# Substitutions in a minibinder against a YkuD domain protein

The target was a YkuD domain-containing protein from Weeksellaceae: MGKHFSILFLFCWFAFSFGQIGKDRLLEIEKFIQKEKYNSDLAIFIDFRIPSNKNRFFLYSFKRQRILEKGLVAHGAGSEKAHSSTLIFSNTENSYQSSLGKYEIGKSYSGAFGKSYRLKGLDATNNKAMKRAIVLHPYGCVPDEETSKPICLSLGCPMVSQNFFNTVARYIDASNKIIIMYAYY

The starting design was a 66-residue minibinder: MSYRIYSEEEIKDKEKLLKKFRKAIKKAKSKLDDDDYEDIENVLKLDKVQAKSIEEFNKRMEKFNK

This is the structural model for those sequences.
Amino acid sequence: MGKHFSILFLFCWFAFSFGQIGKDRLLEIEKFIQKEKYNSDLAIFIDFRIPSNKNRFFLYSFKRQRILEKGLVAHGAGSEKAHSSTLIFSNTENSYQSSLGKYEIGKSYSGAFGKSYRLKGLDATNNKAMKRAIVLHPYGCVPDEETSKPICLSLGCPMVSQNFFNTVARYIDASNKIIIMYAYY
Amino acid sequence: MSYRIYSEEEIKDKEKLLKKFRKAIKKAKSKLDDDDYEDIENVLKLDKVQAKSIEEFNKRMEKFNK
């Protein structure tokens, strides 16, 4: 009787882990990161269809075939429209909208948010990221844990909590190769 | 989905703040040489304006996140 319950719990846990990132998204990035300049094990996935108050920033390992770290990430204020359950995105300067696509996580710098990472957009949907000053940065309004209500808004940057930023930064800084961040909807 | 229901007054306040921030970032960009946004000094100048804008925005909009 106890062995049957243990097997059932393992199946439920296993199925939950597979459901967080779509297989089509994983396959797409796995192929893309085979290029020599990219880290072929680690990539970041941001699923903007998940509400802002739920974990939707996923650090994934292809070698281990699992999510290593997950957390909250704020989207841009311009991505929210009045009376709409959907978000909008653009590559437009001064839209304060988040941009979808693949990013190279670039060099760190110490700025007004403290340590931050520059982001280079690789797709037509996000290739103005440098000009728009879109960076991966922490900010104190983002909680460490999931909440019952939508979290604070950025002005277009992927914005995370300080503790989660520190966790993710350890992986980025340990990598000799560029880690891809893929934001999608 | 991750969205808020805004009143008409909240929409107007949001738009006024975003317009103010557009002016601030445009002014900061006009002081930069060329379009070299890979230059760290240009990044830091824009970063400072962005940080001030995010702080002001979230303080003003805090009443909408109840």
């Amino acid at each position: 009787m106890g062995k049957h319950f243990s097997i059932l719990f393992l199946f439920c846990w296993f199925a939950f882990s597979f459901g967080q990132i779509g297989k089509d998204r994983l396959l797409e990035i796995e192929k893309f990161i085979q290029k020599e300049k990219y880290n072929s094990d680690l990539a970041i996935f941001i699923d903007f269809r998940i509400p802002s108050n739920k974990n939707r920033f996923f650090l994934y390992s292809f070698k281990r075939q699992r999510i290593l770290e997950k957390g909250l990430v704020a989207h841009g204020a311009g991505s929210e429209k009045a009376h709409s359950s959907t978000l909008i995105f653009s590559n437009t300067e001064n839209s304060y909208q988040s941009s979808l696509g693949k990013y190279e996580i670039g060099k760190s710098y110490s700025g007004a948010f403290g340590k931050s990472y520059r982001l280079k957009g690789l797709d037509a949907t996000n290739n103005k990221a440098m000009k728009r000053a879109i960076v991966l940065h922490p900010y104190g309004c983002v909680p460490d844990e999931e909440t019952s209500k939508p979290i604070c808004l950025s002005l277009g940057c992927p914005m995370v909590s300080q503790n989660f930023f520190n966790t993710v930064a350890r992986y980025i800084d340990a990598s000799n190769k560029i880690i891809i961040m893929y934001a999608y909807y | 989905m991750s969205y808020r229901i805004y009143s008409e007054e909240e929409i107007k306040d949001k738009e006024k703040l975003l317009k103010k921030f557009r002016k601030a970032i445009k002014k900061a960009k006009s002081k930069l040489d060329d379009d070299d946004y890979e230059d760290i000094e240009n990044v830091l100048k824009l970063d400072k304006v962005q940080a001030k804008s995010i702080e002001e925005f979230n303080k003003r909009m805090e009443k909408f996140n109840k």

The site consisted largely of target loops, presenting aromatic side chains (Y96, F113, Y139), leucines (L153, L155) and charges (E80, E93), with Y109 on a strand and M130 and K131 in a helix. The binder met it with an N-terminal loop, two helices and their connecting loop. All structures and binding effects here were computed, and none was measured. Each mutant was compared with the working design, the best up to that point.

## M1Y and R4D

In the binder's N-terminal loop, M1 lay against target S85, while R4 formed a salt bridge with target E80 and hydrogen bonds to the P150 and I151 backbone. The binder with M1Y and R4D was predicted to bind far more weakly than the working design. No reliable complex emerged, and both were dropped. Aspartate may have repelled E80, although the two effects were not separated.

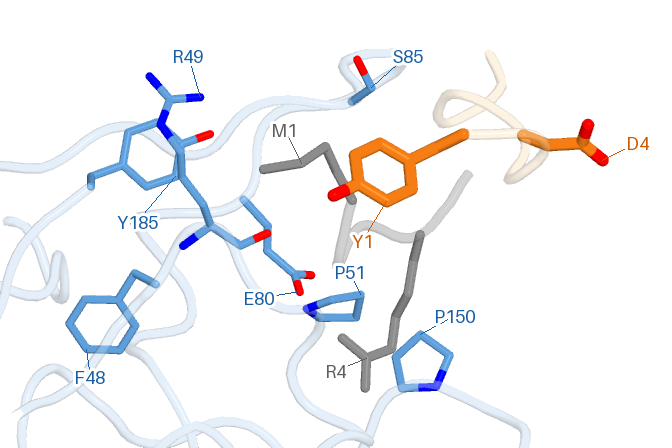
M1Y and R4D overlaid on the earlier pose near target E80, S85 and P150, with old side chains gray, new ones orange and target residues blue. These views use one predicted model apiece and draw its polar contacts as dashes; only those that persist from model to model count as bonds in the text.

## Y3E and Q50M

Binder Y3 rested on target S84 and S85, and Q50, in helix 2, grazed target F113 and L155, among others. With Y3E and Q50M, the modelled complex seemed more tightly bound, and both were kept. E3 only brushed target P51 and P150, and binder S2 lost contact with P51, but M50 packed against target L155. Methionine plausibly suited this nonpolar patch better than glutamine, though neither substitution was tried alone.

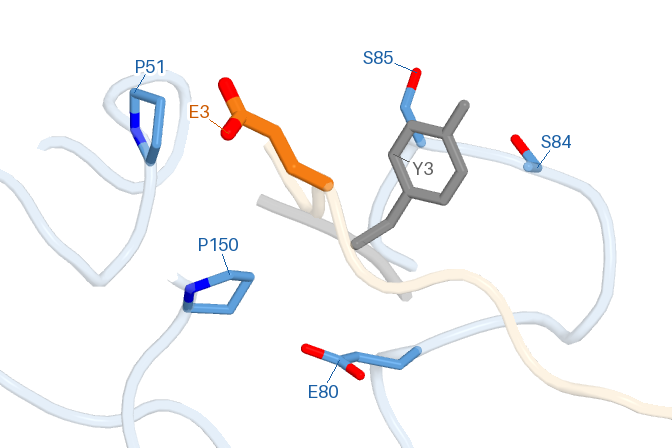
Y3E beside target P51, S84, S85 and P150.

## K29E and D47V

K29, in helix 1, formed a salt bridge with target E93. D47, in helix 2, hydrogen-bonded to target Y109 and the A112 backbone. With the working design as the baseline, K29E and D47V sharply lowered predicted affinity. The model could not place this mutant confidently. Either charge reversal opposite E93 or valine's inability to make side-chain hydrogen bonds could have been responsible.

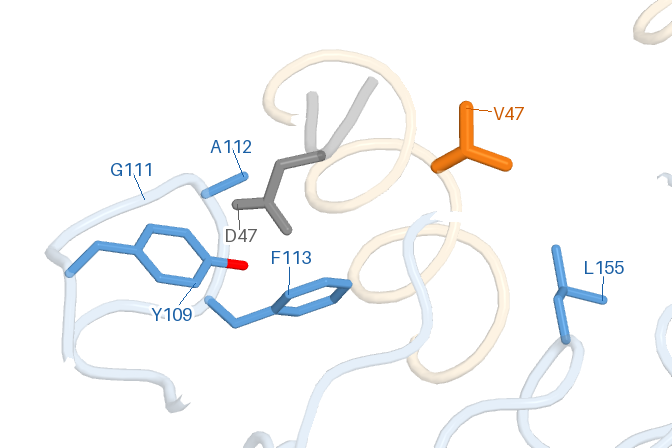
D47V overlaid on the earlier pose near target Y109, A112 and F113.

## D33P

D33, in the connecting loop, had no lasting contact with the target. The D33P mutant's affinity was estimated to be close to that of the working design. Proline made no steady contact either, and the loop apparently accommodated its rigid ring. It was not retained.

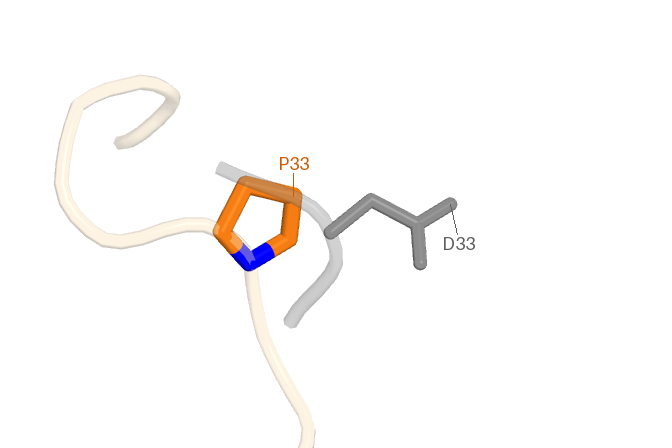
D33P, with no target residue near enough to draw.

## L18Y and A51V

L18, in helix 1, packed against target Y96, and A51, in helix 2, against target F113. The L18Y and A51V mutant's predicted grip was much looser than before. Its binding mode was uncertain. Both substitutions added bulk against aromatic rings, so crowding at either site was a possible cause.

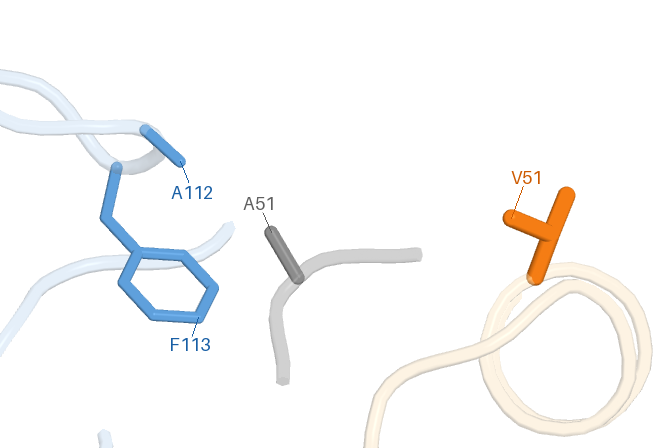
A51V overlaid on the earlier pose beside target A112 and F113.

## R22Y and E38Q

R22, in helix 1, lay against target N94 and Y96 and hydrogen-bonded to the N94 backbone. E38, in the connecting loop, bonded through its own backbone to target R118. The binder with R22Y and E38Q was predicted to fall far short of the working design. No dependable pose was found. Tyrosine may have been unable to replace arginine's flexible hydrogen-bond donor, or the charge lost near R118 may have mattered.

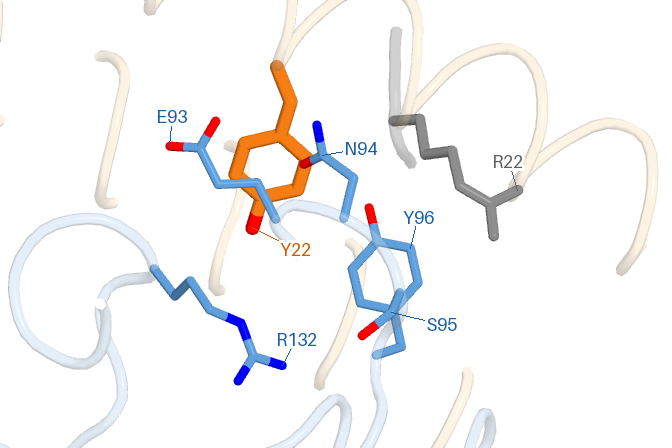
R22Y overlaid on the earlier pose near target N94 and Y96.

## D47S and I54T

Binder D47 bridged target Y109 and A112, while I54, further along helix 2, sat among target F113, Y139, L155 and M159. With D47S and I54T, the modelled complex seemed far more loosely bound. No credible arrangement remained. Serine might have been too short for aspartate's hydrogen bonds, but this pair alone could not show which substitution was costly.

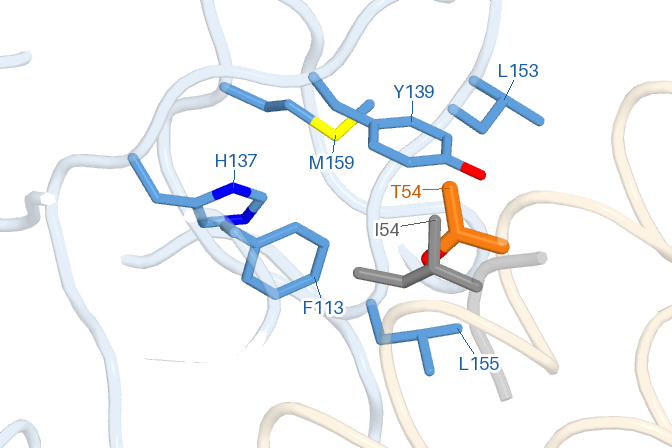
I54T among target F113, Y139, L155 and M159.

## F21L and I54R

F21, in helix 1, touched target L155 and bonded through its backbone to target Y96, while binder I54 occupied its largely nonpolar pocket. Against the working design, F21L and I54R greatly reduced computed affinity. The mutant had no well-defined pose. A long, charged arginine probably suited the pocket poorly, though losing the F21 ring could also have contributed.

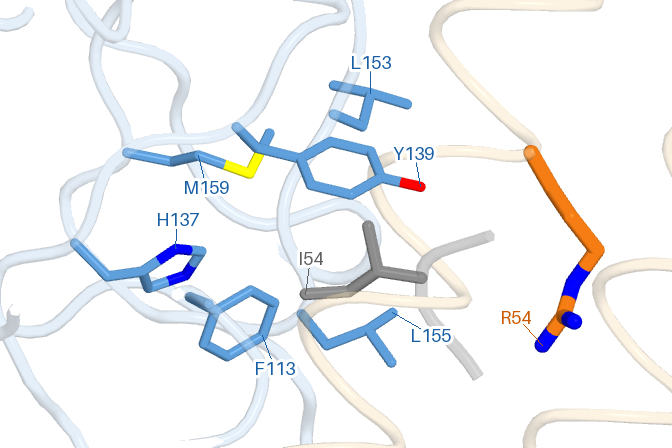
I54R overlaid on the earlier pose among target F113, Y139 and L155.

## R4Y

Binder R4 paired with target E80, bonded to the I151 backbone and packed against P150 and L153. The R4Y mutant's affinity was estimated to be lower than that of the working design. Tyrosine kept only the P150 contact, and binder N58 lost its hydrogen bond to the target L153 backbone. Ring packing apparently could not replace arginine's charge and hydrogen bonds.

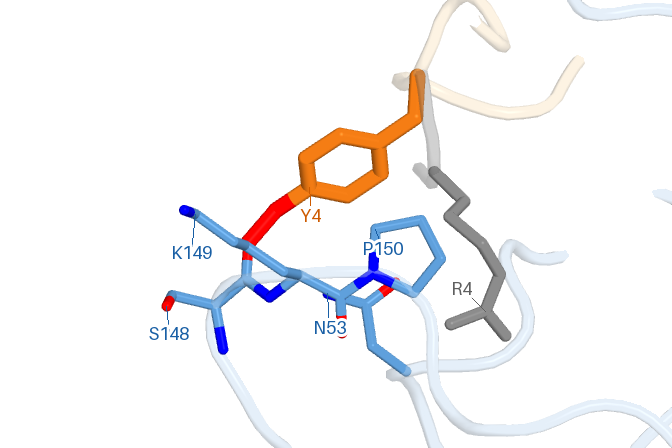
R4Y near target K149 and P150, with the old binder overlaid on the new pose.

## L44I

L44, in helix 2, packed against target Y109. The L44I mutant's predicted grip was about as tight as before. Isoleucine kept that contact, suggesting that either aliphatic shape could cover the ring, and binder Y37 gained a backbone hydrogen bond to target R118. The working design kept leucine.

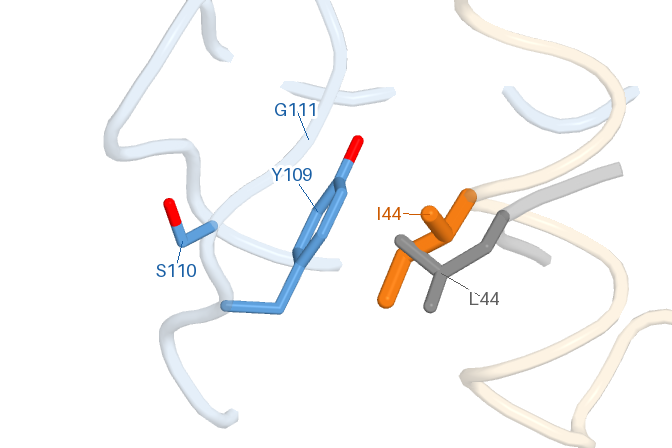
L44I beside target Y109, S110 and G111.

## D39R

D39, in the connecting loop, made only glancing contact with target R118. The binder with D39R was predicted to underperform the working design by a wide margin. It could not be positioned reliably. Repulsion between the two arginines was conceivable, but so slight a contact did not explain the size of the loss.

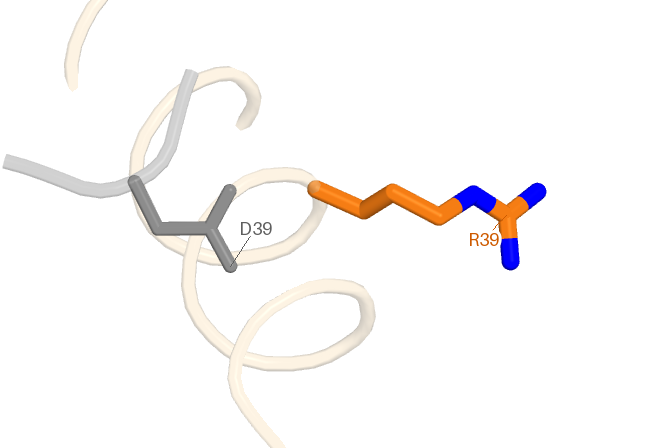
D39R overlaid on the earlier pose, with no target residue near enough to draw.

## I54T

Binder I54 contacted target F113, Y139, L155 and M159. With I54T alone, the modelled complex seemed more tightly bound, and this mutant became the working design. Threonine retained only the two aromatic contacts, while distant binder E3 gained packing on target P51 and hydrogen bonds to S52. The smaller side chain may have let the binder settle differently. The result also implicated D47S in the earlier paired loss.

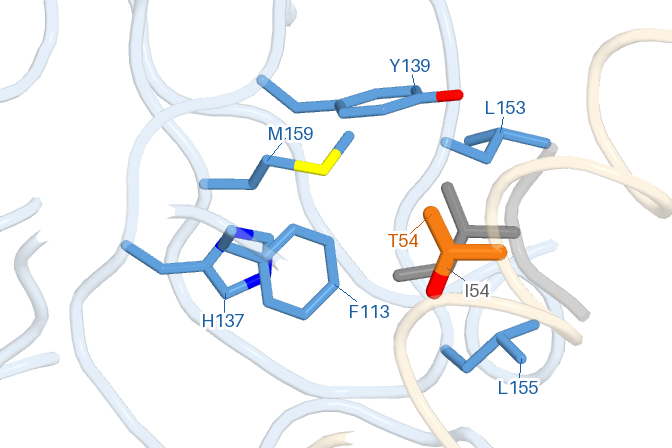
I54T near target F113, Y139, L155 and M159.

## F57L

F57, in helix 2, packed against target A77, L153 and L155. Relative to the working design, F57L steeply lowered predicted affinity. No trustworthy pose remained. In this sequence background, leucine may have filled the nonpolar patch too sparsely.

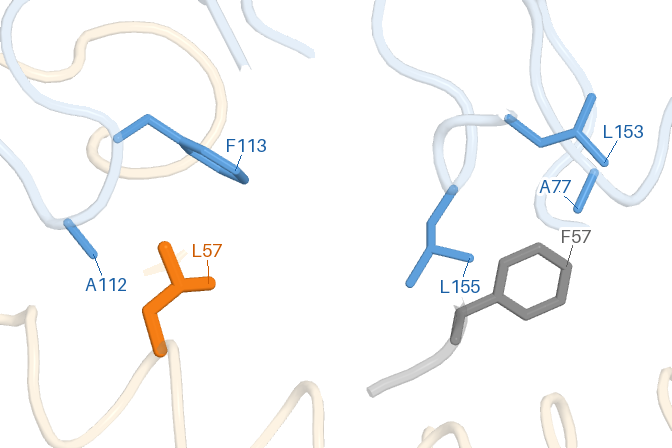
F57L overlaid on the earlier pose near target A77, L153 and L155.

## R4F

Binder R4 still held its salt bridge to target E80 and its bonds to the P150 and I151 backbone. The R4F mutant's affinity was estimated to be far below that of the working design. Phenylalanine touched only P150, the pose shifted, and binder M1 and E3 lost contacts with target R49, P51 and S52. As with tyrosine, the missing polar interactions were the likely cause.

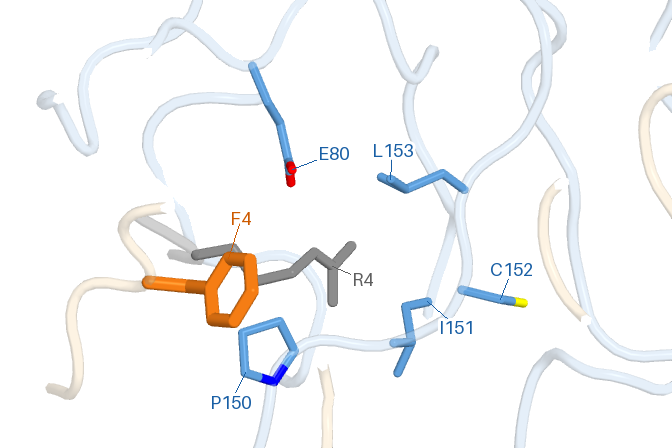
R4F near target E80, P150 and I151.

## I25M and Y37D

I25, in helix 1, skimmed target N94 and Y96, and Y37, in the connecting loop, lay against target M130 and K131. The I25M and Y37D mutant's predicted grip was tighter than before, and both were carried forward. Each new residue kept its predecessor's partners. Binder K14 and M50 gained packing on target A77 and F113, respectively, while binder E3 lost its P51 and S52 contacts. Aspartate may have complemented K131, but no salt bridge appeared and neither substitution was isolated.

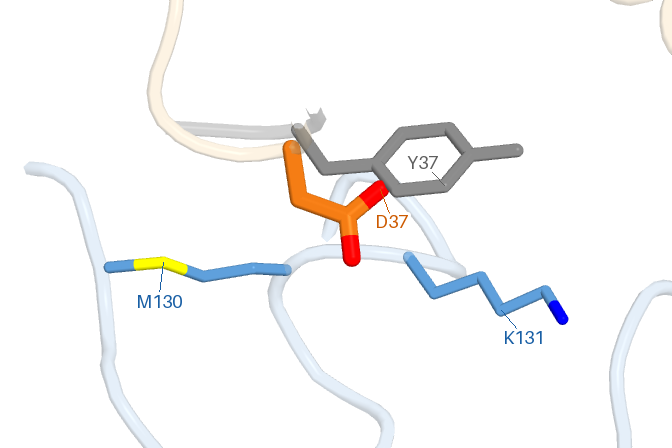
Y37D beside target M130 and K131.

## D37Y and K45F

Binder D37 rested on target M130 and K131, whereas K45, in helix 2, had no persistent target contact. The binder with D37Y and K45F was predicted to bind much more weakly than the working design. Its placement was unresolved. Because earlier designs had accommodated Y37, K45F was suspect, but the contacts gave no explanation.

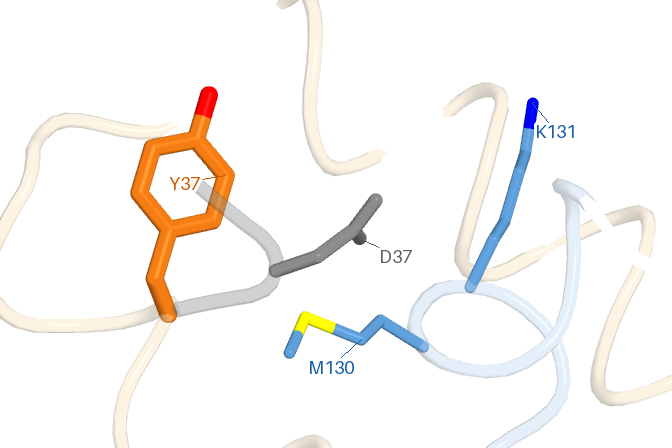
D37Y overlaid on the earlier pose beside target M130 and K131.

## D35E and F57L

D35, in the connecting loop, made no regular target contact, and binder F57 packed against target A77 and L153. With D35E and F57L, the modelled complex seemed about as tightly bound, and neither was adopted. E35 stayed clear of the target, L57 touched target A77, L153 and L155, and binder M61 gained contact with L153. Binder K14 and M50 lost their recently gained packing. The contrast with F57L alone suggested that tolerance of leucine depended on the rest of the sequence.

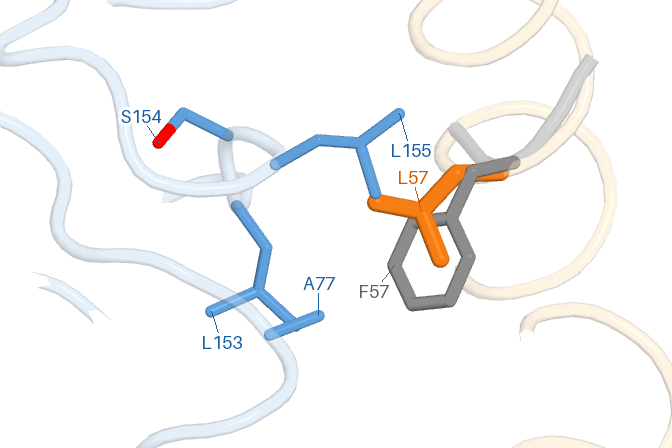
F57L near target A77, L153 and L155.

## What the target wanted from a binder

The best design carried Y3E, I25M, Y37D, Q50M and I54T, and was predicted to bind far better than the starting design: MSERIYSEEEIKDKEKLLKKFRKAMKKAKSKLDDDDDEDIENVLKLDKVMAKSTEEFNKRMEKFNK

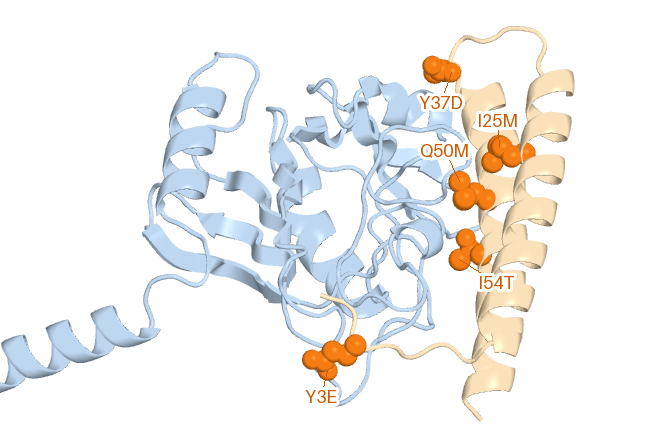
The final complex, with the target pale blue, the binder pale orange and side chains changed from the start as orange spheres.

The predictions most clearly favored arginine at binder position 4, facing target E80 and the I151 backbone. They also supported aspartate at 47, bonding to target Y109 and A112, and compact threonine at 54, against target F113 and Y139. Leucine or isoleucine served at 44 over target Y109, and phenylalanine was the safer choice at 57 against target L153.

Evidence from paired substitutions was less direct. It favored methionine at 50 against target F113 and L155, aspartate at 37 beside target K131, lysine at 29 opposite target E93, alanine at 51, and keeping binder L18, F21 and R22 around target Y96.

The predictions argued against aromatic residues at 4 and arginine at 39 and, more tentatively, against acidic residues at 4 or 29, arginine at 54 and extra bulk at 18 or 51.